# Designing an antibody against a DUF1311 domain-containing protein

The target is a DUF1311 domain-containing protein from Enterobacterales.

Target sequence: MRKKLQNMCWLLGAIAGGASAEQFGTPVSICLDNHTVPFIKTDKPAIEIVDAAYRQCEEALRQWRDERKSLPPEMVAKQDQEFHDFYVHMIEIRRKAPAGAE

Starting antibody Fv, with heavy (H:) and light (L:) chains each numbered sequentially: VH: QVQLQESGPGLVKPSETLSLTCSVSGASISNYFWIWIRQPAGKGLEWIGRFYGSDYINYNPSLRSRVTMSVDTSKNQFSLKLTSVTAADTAVYYCARGQRSVPFHQAFAYWGQGTLVTVSS VL: DIQMTQSPATLSASVGDRVSITCRASQSVYSYLAWYQQKPGKAPKLLIYKASTLQSGVPSRFSGSGSGSEFTLTISSLQPDDFAIYYCQQTLELPITFGQGTKVEIK

Modelled complex:
């Protein structure tokens, strides 16, 4: 019981401090990472992986749009395009990485 | 924990090429944006460039003609080359990691300790 | 490029004082600004990002405010450990640019 709980805490990065840096990413990036990274080594087209992740992360994406309300709409649209393109590119880059690089 | 360590020659002759390597432990280099920043003596911080993977790269336009960054994912290392150096390139050079999650709005929470490079005859 | 200008260049204060450092951007950066502390011989340390969000592990006496083109870092009660140079950084667009620094000296 205690050993299992300690391992789960470390795996989830639940311990306060430096291990939580990845969990202090934005909610949208955490959600999109969780729904894209597991599919990197599959044969699925990168765009299909990202589009599916966007459907799974609708609430986080809405929250990120709300955080940007004060920005000009054209800037938000450009950021939305660049964000989507980054995730497609991220999958393509990580598919090319040698197995030992991970 | 994530650790970054710069390495390379501390002394470089004028007109030659400055070469530095950043060794990364505790995180896969493929998962993040990676950054080079320098600080000339008595001056502020200057962003040199960033990359993600082997081909998503942005350089400071002021250095673009002289700078190359590269990555060796099998060694979990990335590198900086700056050609045709002068005394003005004398600085402490830092490698840094961007926040993972977004290609914009990056602040730098993880830095190497820095390495002084002196350009002198 | 977005130019970042800090004032004052040097600030002398006593332990316990409230101090403020100003950063101005040459054009609006909205809320996309970070603050760093750098002590002699050390790498910069991130204090604040998104203008006002305190980085994990940073003492609550540090706070950031402002938006658009003018920003303030405030230390509510200066401690001996706060002797350092402080830099602002815009995070809106490339190339990333920093202010020239403000040196805080403790009397």
């Amino acid at each position: 019981m205690r050993k299992k709980l300690q391992n789960m805490c470390w795996l989830l990065g639940a311990i306060a401090g430096g291990a939580s840096a990845e969990q202090f990413g934005t909610p949208v990036s955490i959600c999109l990472d969780n729904h894209t990274v597991p599919f990197i080594k599959t044969d699925k087209p990168a765009i299909e992986i990202v589009d599916a992740a966007y459907r799974q992360c609708e609430e986080a994406l809405r929250q990120w749009r709300d955080e940007r309300k004060s920005l000009p709409p054209e800037m938000v649209a450009k950021q939305d395009q660049e964000f989507h393109d980054f995730y497609v590119h991220m999958i393509e880059i990580r598919r090319k990485a040698p197995a030992g690089a991970e | 924990q994530v650790q970054l360590q710069e390495s390379g020659p501390g002394l470089v002759k004028p007109s030659e090429t400055l070469s530095l390597t950043c060794s990364v432990s505790g995180a896969s280099i493929s998962n993040y944006f990676w950054i080079w920043i320098r600080q000339p003596a008595g001056k502020g911080l200057e962003w040199i460039g960033r990359f993600y993977g082997s081909d998503y790269i942005n350089y400071n336009p002021s250095l673009r003609s002289r700078v190359t960054m590269s990555v060796d994912t099998s060694k979990n290392q990335f590198s900086l080359k700056l050609t045709s150096v002068t005394a003005a390139d004398t600085a402490v050079y830092y490698c840094a990691r961007g926040q993972r999650s977004v290609p914009f709005h990056q602040a730098f929470a993880y830095w190497g300790q820095g390495t002084l490079v002196t350009v002198s005859s | 490029d977005i130019q970042m200008t800090q004032s004052p260049a040097t600030l002398s204060a006593s332990v316990g004082d409230r101090v403020s450092i100003t950063c101005r951007a040459s054009q609006s950066v909205y809320s996309y600004l970070a603050w760093y502390q750098q002590k002699p011989g050390k790498a910069p340390k991130l204090l604040i990002y998104k203008a006002s969000t305190l980085q994990s592990g940073v003492p609550s006496r540090f706070s950031g405010s402002g938006s658009g083109s003018e920003f303030t870092l405030t230390i509510s009660s200066l401690q001996p450990d706060d002797f350092a140079i402080y830099y602002c950084q815009q995070t809106l667009e490339l190339p990333i640019t920093f202010g020239q620094g403000t040196k805080v000296e403790i009397k």

All structures and binding outcomes here are computer predictions, not measurements.

## The heavy-chain loops

What does H:Y52->E do in CDR-H2?

Result: The design comes out far behind in the prediction. The tyrosine rests against target F86, M90 and I93, whereas the glutamate variant has no reliable placement. A charge is probably ill suited to this hydrophobic patch.

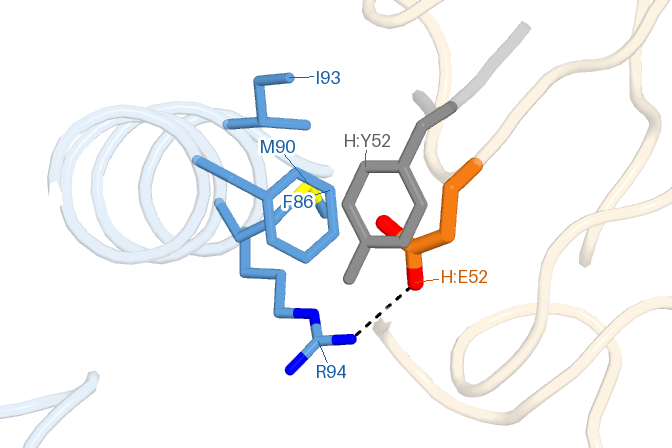
H:Y52->E near target F86, M90, I93 and R94, with the old side chain gray, the new one orange and the target blue. In every panel, a dashed line is a polar contact in that particular model; some don't hold up in repeat predictions, and the text doesn't count them.

How does H:F33->V fare in CDR-H1?

Result: The change is computed to be unfavorable. Phenylalanine lies against target F86, and with valine the binding geometry becomes uncertain. Valine is hydrophobic too, but may lack the reach.

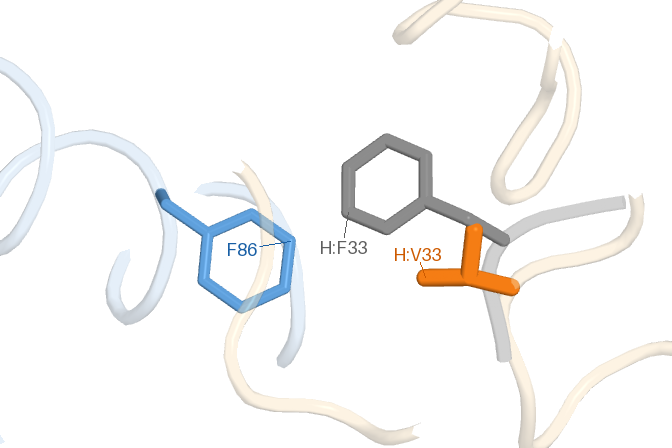
H:F33->V beside target F86.

What about H:F104->T in CDR-H3?

Result: The modelled interaction gets weaker, with no dependable pose. The original ring nestles among target W64, Q79, E82 and F83, a space that small, polar threonine probably cannot fill.

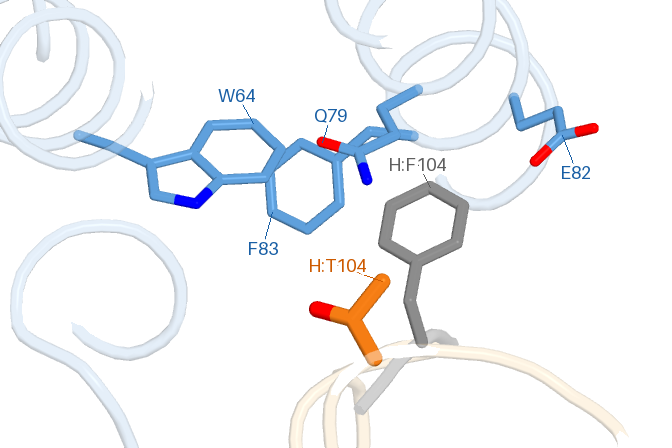
H:F104->T with target W64, Q79, E82 and F83.

What happens when H:Y52->F and H:Y56->R are combined in CDR-H2?

Result: The pair is predicted to impair binding. H:F52 keeps target F86 and M90 but loses I93, while H:R56 leans on target H89 as the tyrosine did. A hydrogen bond from H:S28 to the target's A101 backbone also disappears. Neither change can be blamed individually.

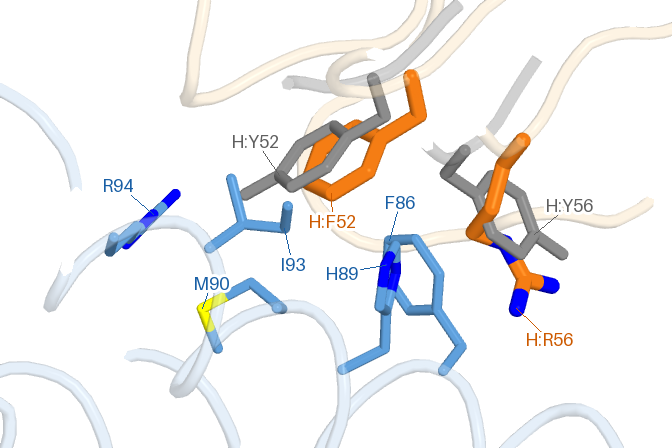
H:Y52->F and H:Y56->R with target F86, H89, M90, I93 and R94.

Does H:S28->T in CDR-H1 make a difference?

Result: Predicted binding stays about level. Serine bonds to the target's A101 backbone and touches E102, while threonine only grazes them. H:Y110 gains a hydrogen bond to the target's A21 backbone, which may compensate. The starting sequence remains the working design.

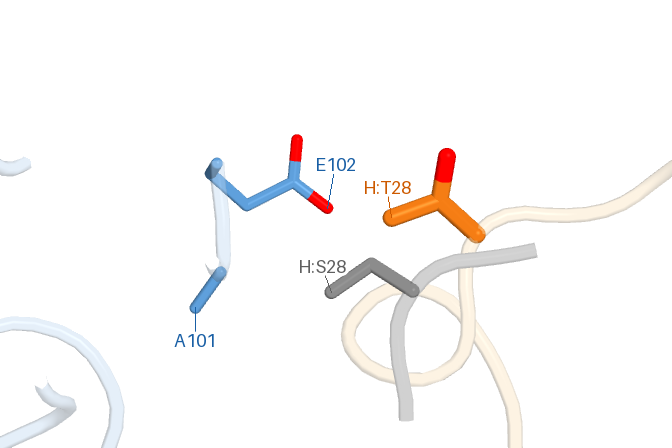
H:S28->T near target A101 and E102.

How does CDR-H3 respond to H:P103->R?

Result: This design falls behind in the prediction and has no settled pose. Proline sits against target F83 and F86 and restricts the loop's backbone. Flexible, charged arginine plausibly sacrifices both the fit and the stiffness.

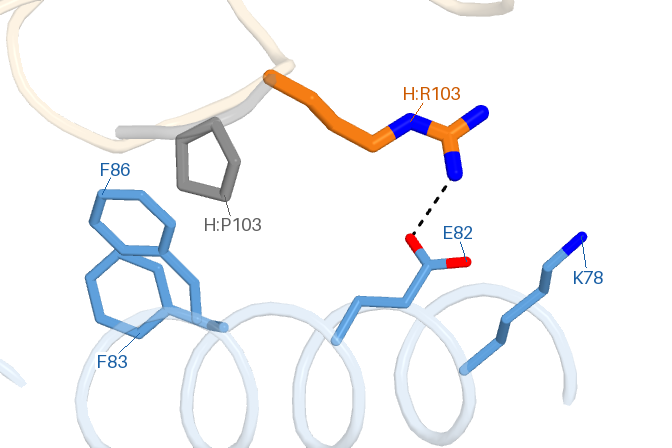
H:P103->R with target K78, E82, F83 and F86.

What comes of H:F33->E in CDR-H1 together with H:V102->I in CDR-H3?

Result: The modelled interaction gets much weaker, leaving the pose uncertain. Originally H:F33 meets target F86, and H:V102 brushes T26, S29 and F83. Replacing a ring with a charge beside F86 is a plausible cause, but the isoleucine may contribute.

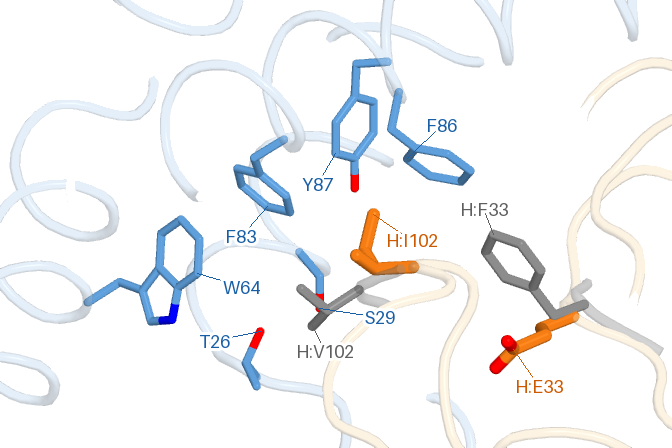
H:F33->E and H:V102->I laid onto the earlier pose, with target T26, S29, W64, F83, F86 and Y87.

What does H:Y56->V bring to CDR-H2?

Result: It is predicted to improve binding, and this becomes the working design. Where tyrosine touched target H89, valine settles against F86 and M90, apparently a good match for a compact hydrophobic group.

CDR-H3 also engages more: the H:R100 backbone bonds to target S29, H:V102 meets G25, and H:H105 meets F24. H:R100 is also no longer close to the like charge of target R94. The contacts of H:S28 with A101 and H:Y52 with I93 are lost, so neither seems essential.

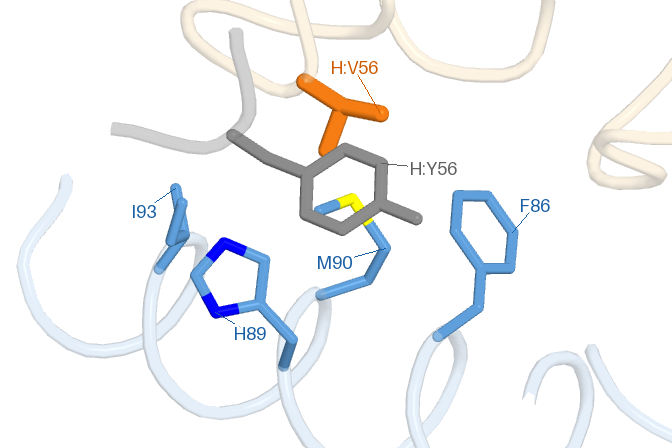
H:Y56->V with target F86, H89, M90 and I93.

## The light chain and neighboring heavy-chain loops

What is the effect of L:L92->I in CDR-L3?

Result: It is computed to be strongly unfavorable. Leucine only skims target L71 and M75, and isoleucine skims Q79 instead. The pose shifts, and L:Y32 loses its hydrogen bond to the target's E67 backbone. Leucine's shape may help position the light chain despite its slight direct contact.

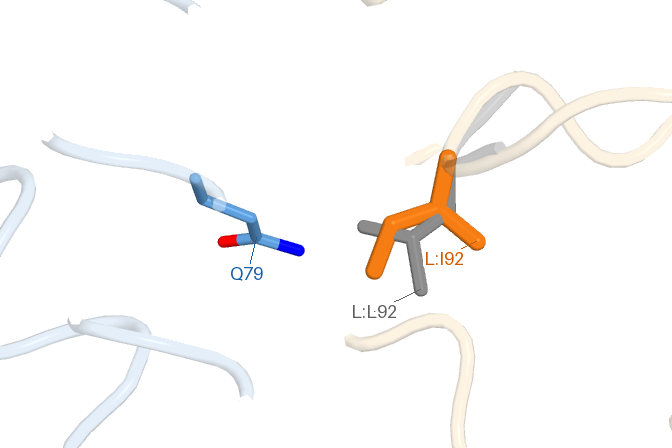
L:L92->I near target Q79, with the old binder laid onto the new pose.

How does H:S101->P play out in CDR-H3?

Result: The prediction puts it far behind. Serine lightly touches target S29, D33, F83, F86 and Y87. Proline presses on F86, but the hydrogen bonds from the H:R100 backbone to target S29 and from L:Y32 to the E67 backbone vanish. Proline's constrained backbone may distort the loop.

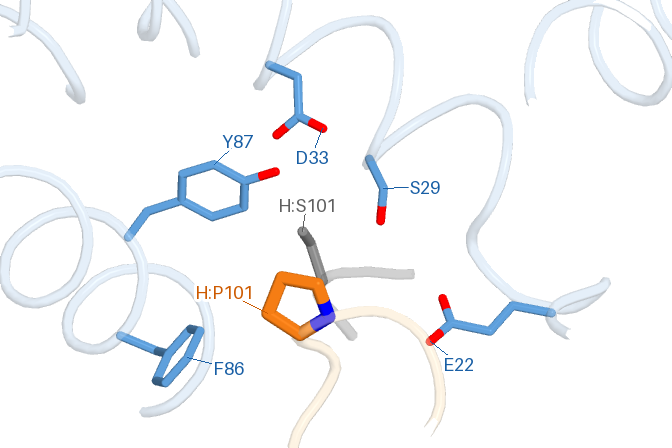
H:S101->P with target E22, S29, D33, F86 and Y87.

What about H:G53->P in CDR-H2 alongside L:Y49->F in the framework?

Result: The modelled interaction gets stronger, and both changes enter the working design. Neither glycine nor proline at H:53 makes lasting target contact. At L:49, contact spreads from target Q23 alone to A21, E22 and Q23. Dropping the hydroxyl may let the ring lie closer, and proline may steady its loop, but their contributions cannot be separated.

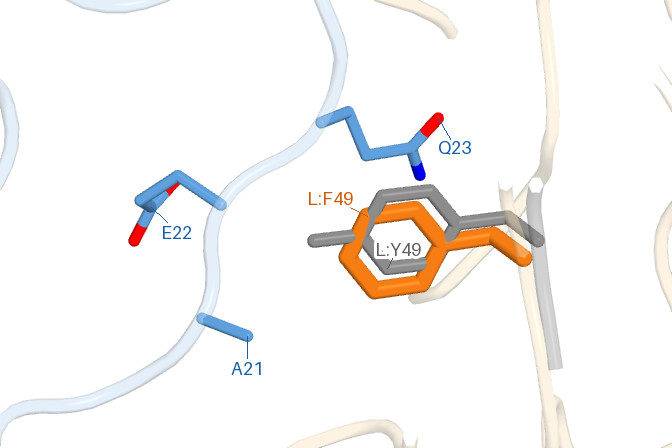
L:Y49->F with target A21, E22 and Q23.

How do H:F104->K in CDR-H3 and L:L92->Y in CDR-L3 fare together?

Result: They are predicted to impair binding severely, and no trustworthy pose emerges. Lysine removes the ring seated among target W64, Q79, E82 and F83, while tyrosine adds bulk where leucine grazed L71 and M75. Either could be responsible, though the loss of the ring echoes H:F104->T.

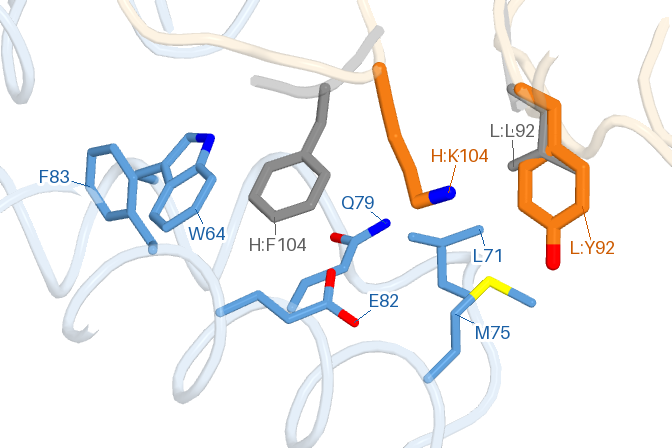
H:F104->K and L:L92->Y laid onto the earlier pose, with target W64, L71, M75, Q79, E82 and F83.

What follows from H:N31->R in CDR-H1 plus H:A107->L in CDR-H3?

Result: This pair comes out ahead in the prediction and joins the working design. Asparagine hydrogen-bonded to target R94, whereas arginine forms a salt bridge with D33, despite lying near R94's positive charge. H:107 trades a backbone hydrogen bond to target Q23 for leucine contact with A21.

Elsewhere, H:Y52 now bonds to target R94 and H:R97 forms a salt bridge with E22, while H:H105 loses a bond to Q79. Better charge pairing and added hydrophobic contact could both help.

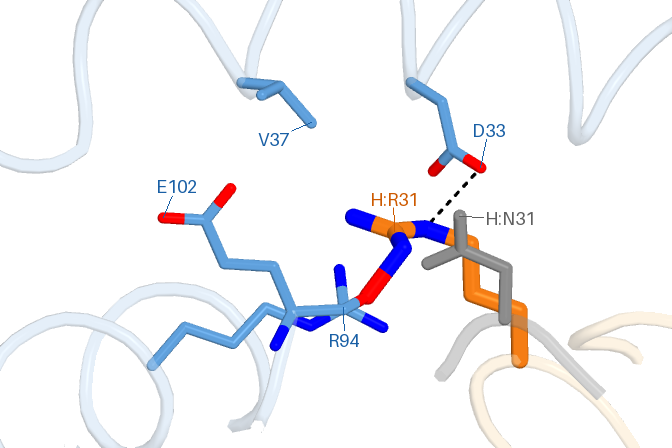
H:N31->R with target D33, V37, R94 and E102.

What does L:L92->Y do on its own in CDR-L3?

Result: The modelled interaction weakens sharply. Tyrosine makes firmer contact with target M75 than leucine did, and L:Y32 gains contact with M75 and a hydrogen bond to Q79. But H:Y52 loses target M90 and R94, and H:D55 loses its bond to H89. As with isoleucine, replacing this leucine seems to disturb the wider fit.

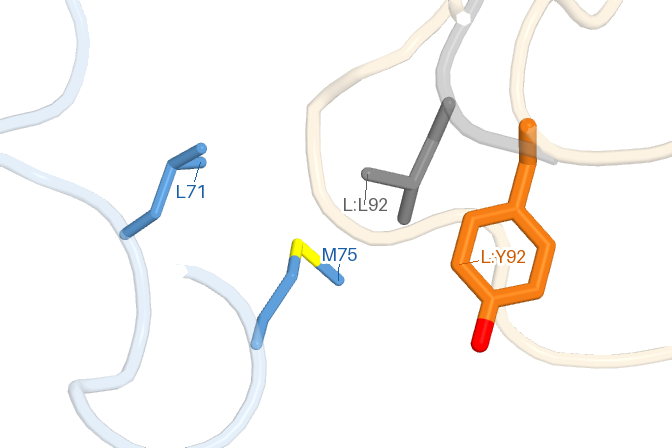
L:L92->Y beside target L71 and M75.

## The CDR-H1 and CDR-H2 edge

Does H:D55->N in CDR-H2 matter?

Result: The change is computed to be roughly neutral and is not kept. Aspartate hydrogen-bonds to target H89 and rests on I93, while asparagine merely brushes I93. That bond and the negative charge appear to add little.

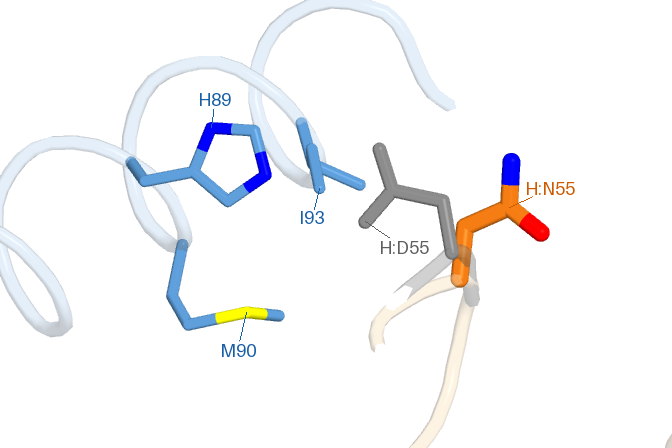
H:D55->N with target H89, M90 and I93.

What happens with H:S30->N and H:F33->Y in CDR-H1?

Result: Predicted binding hardly moves, and the working design stands. H:30 loses its faint contact with target E102. Tyrosine touches target F86 more lightly than phenylalanine did, and H:P103 loses its contact there too. These losses do not explain the even outcome, though keeping an aromatic ring may help.

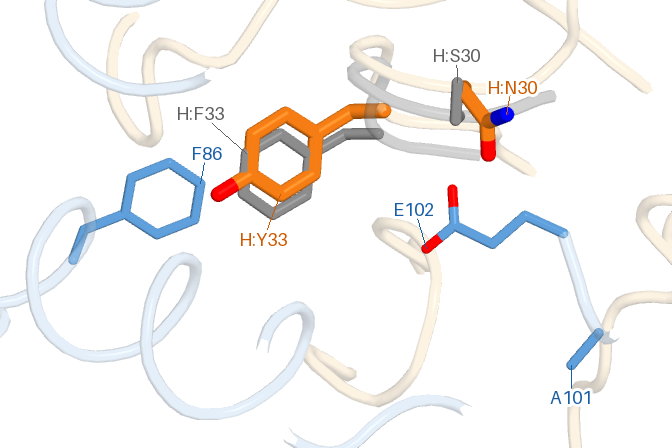
H:S30->N and H:F33->Y with target F86, A101 and E102.

## The whole interface

The best design carries H:N31->R, H:G53->P, H:Y56->V, H:A107->L and L:Y49->F. It comes out far ahead of the start in the prediction, with a confidently modelled interface.

Final sequence: VH: QVQLQESGPGLVKPSETLSLTCSVSGASISRYFWIWIRQPAGKGLEWIGRFYPSDVINYNPSLRSRVTMSVDTSKNQFSLKLTSVTAADTAVYYCARGQRSVPFHQLFAYWGQGTLVTVSS VL: DIQMTQSPATLSASVGDRVSITCRASQSVYSYLAWYQQKPGKAPKLLIFKASTLQSGVPSRFSGSGSGSEFTLTISSLQPDDFAIYYCQQTLELPITFGQGTKVEIK

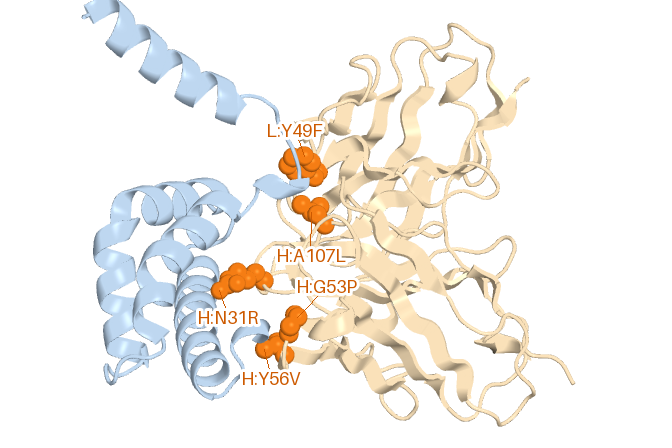
The final complex, with the target pale blue, the binder pale orange and the changed side chains as orange spheres.

The predictions favor hydrophobic coverage of target W64, F83, F86 and M90. That means aromatic rings at H:33, H:52 and H:104, proline at H:103, and a compact valine at H:56.

Around this core, the favored design pairs H:R31 and H:R100 with target D33, and H:R97 with E22. H:L107 and L:F49 supply nonpolar contact around target A21, while L:Y30 and L:Y32 cover L71. H:R31, H:L107, L:F49 and H:P53 each arrived with a partner, so their individual value is uncertain. H:28 and H:55 tolerate the conservative changes tried.

The predictions argue against charges in the hydrophobic core, small replacements for H:F33 or H:F104, and proline at H:101. They also favor keeping L:L92, which makes little contact itself but fares far better than isoleucine or tyrosine.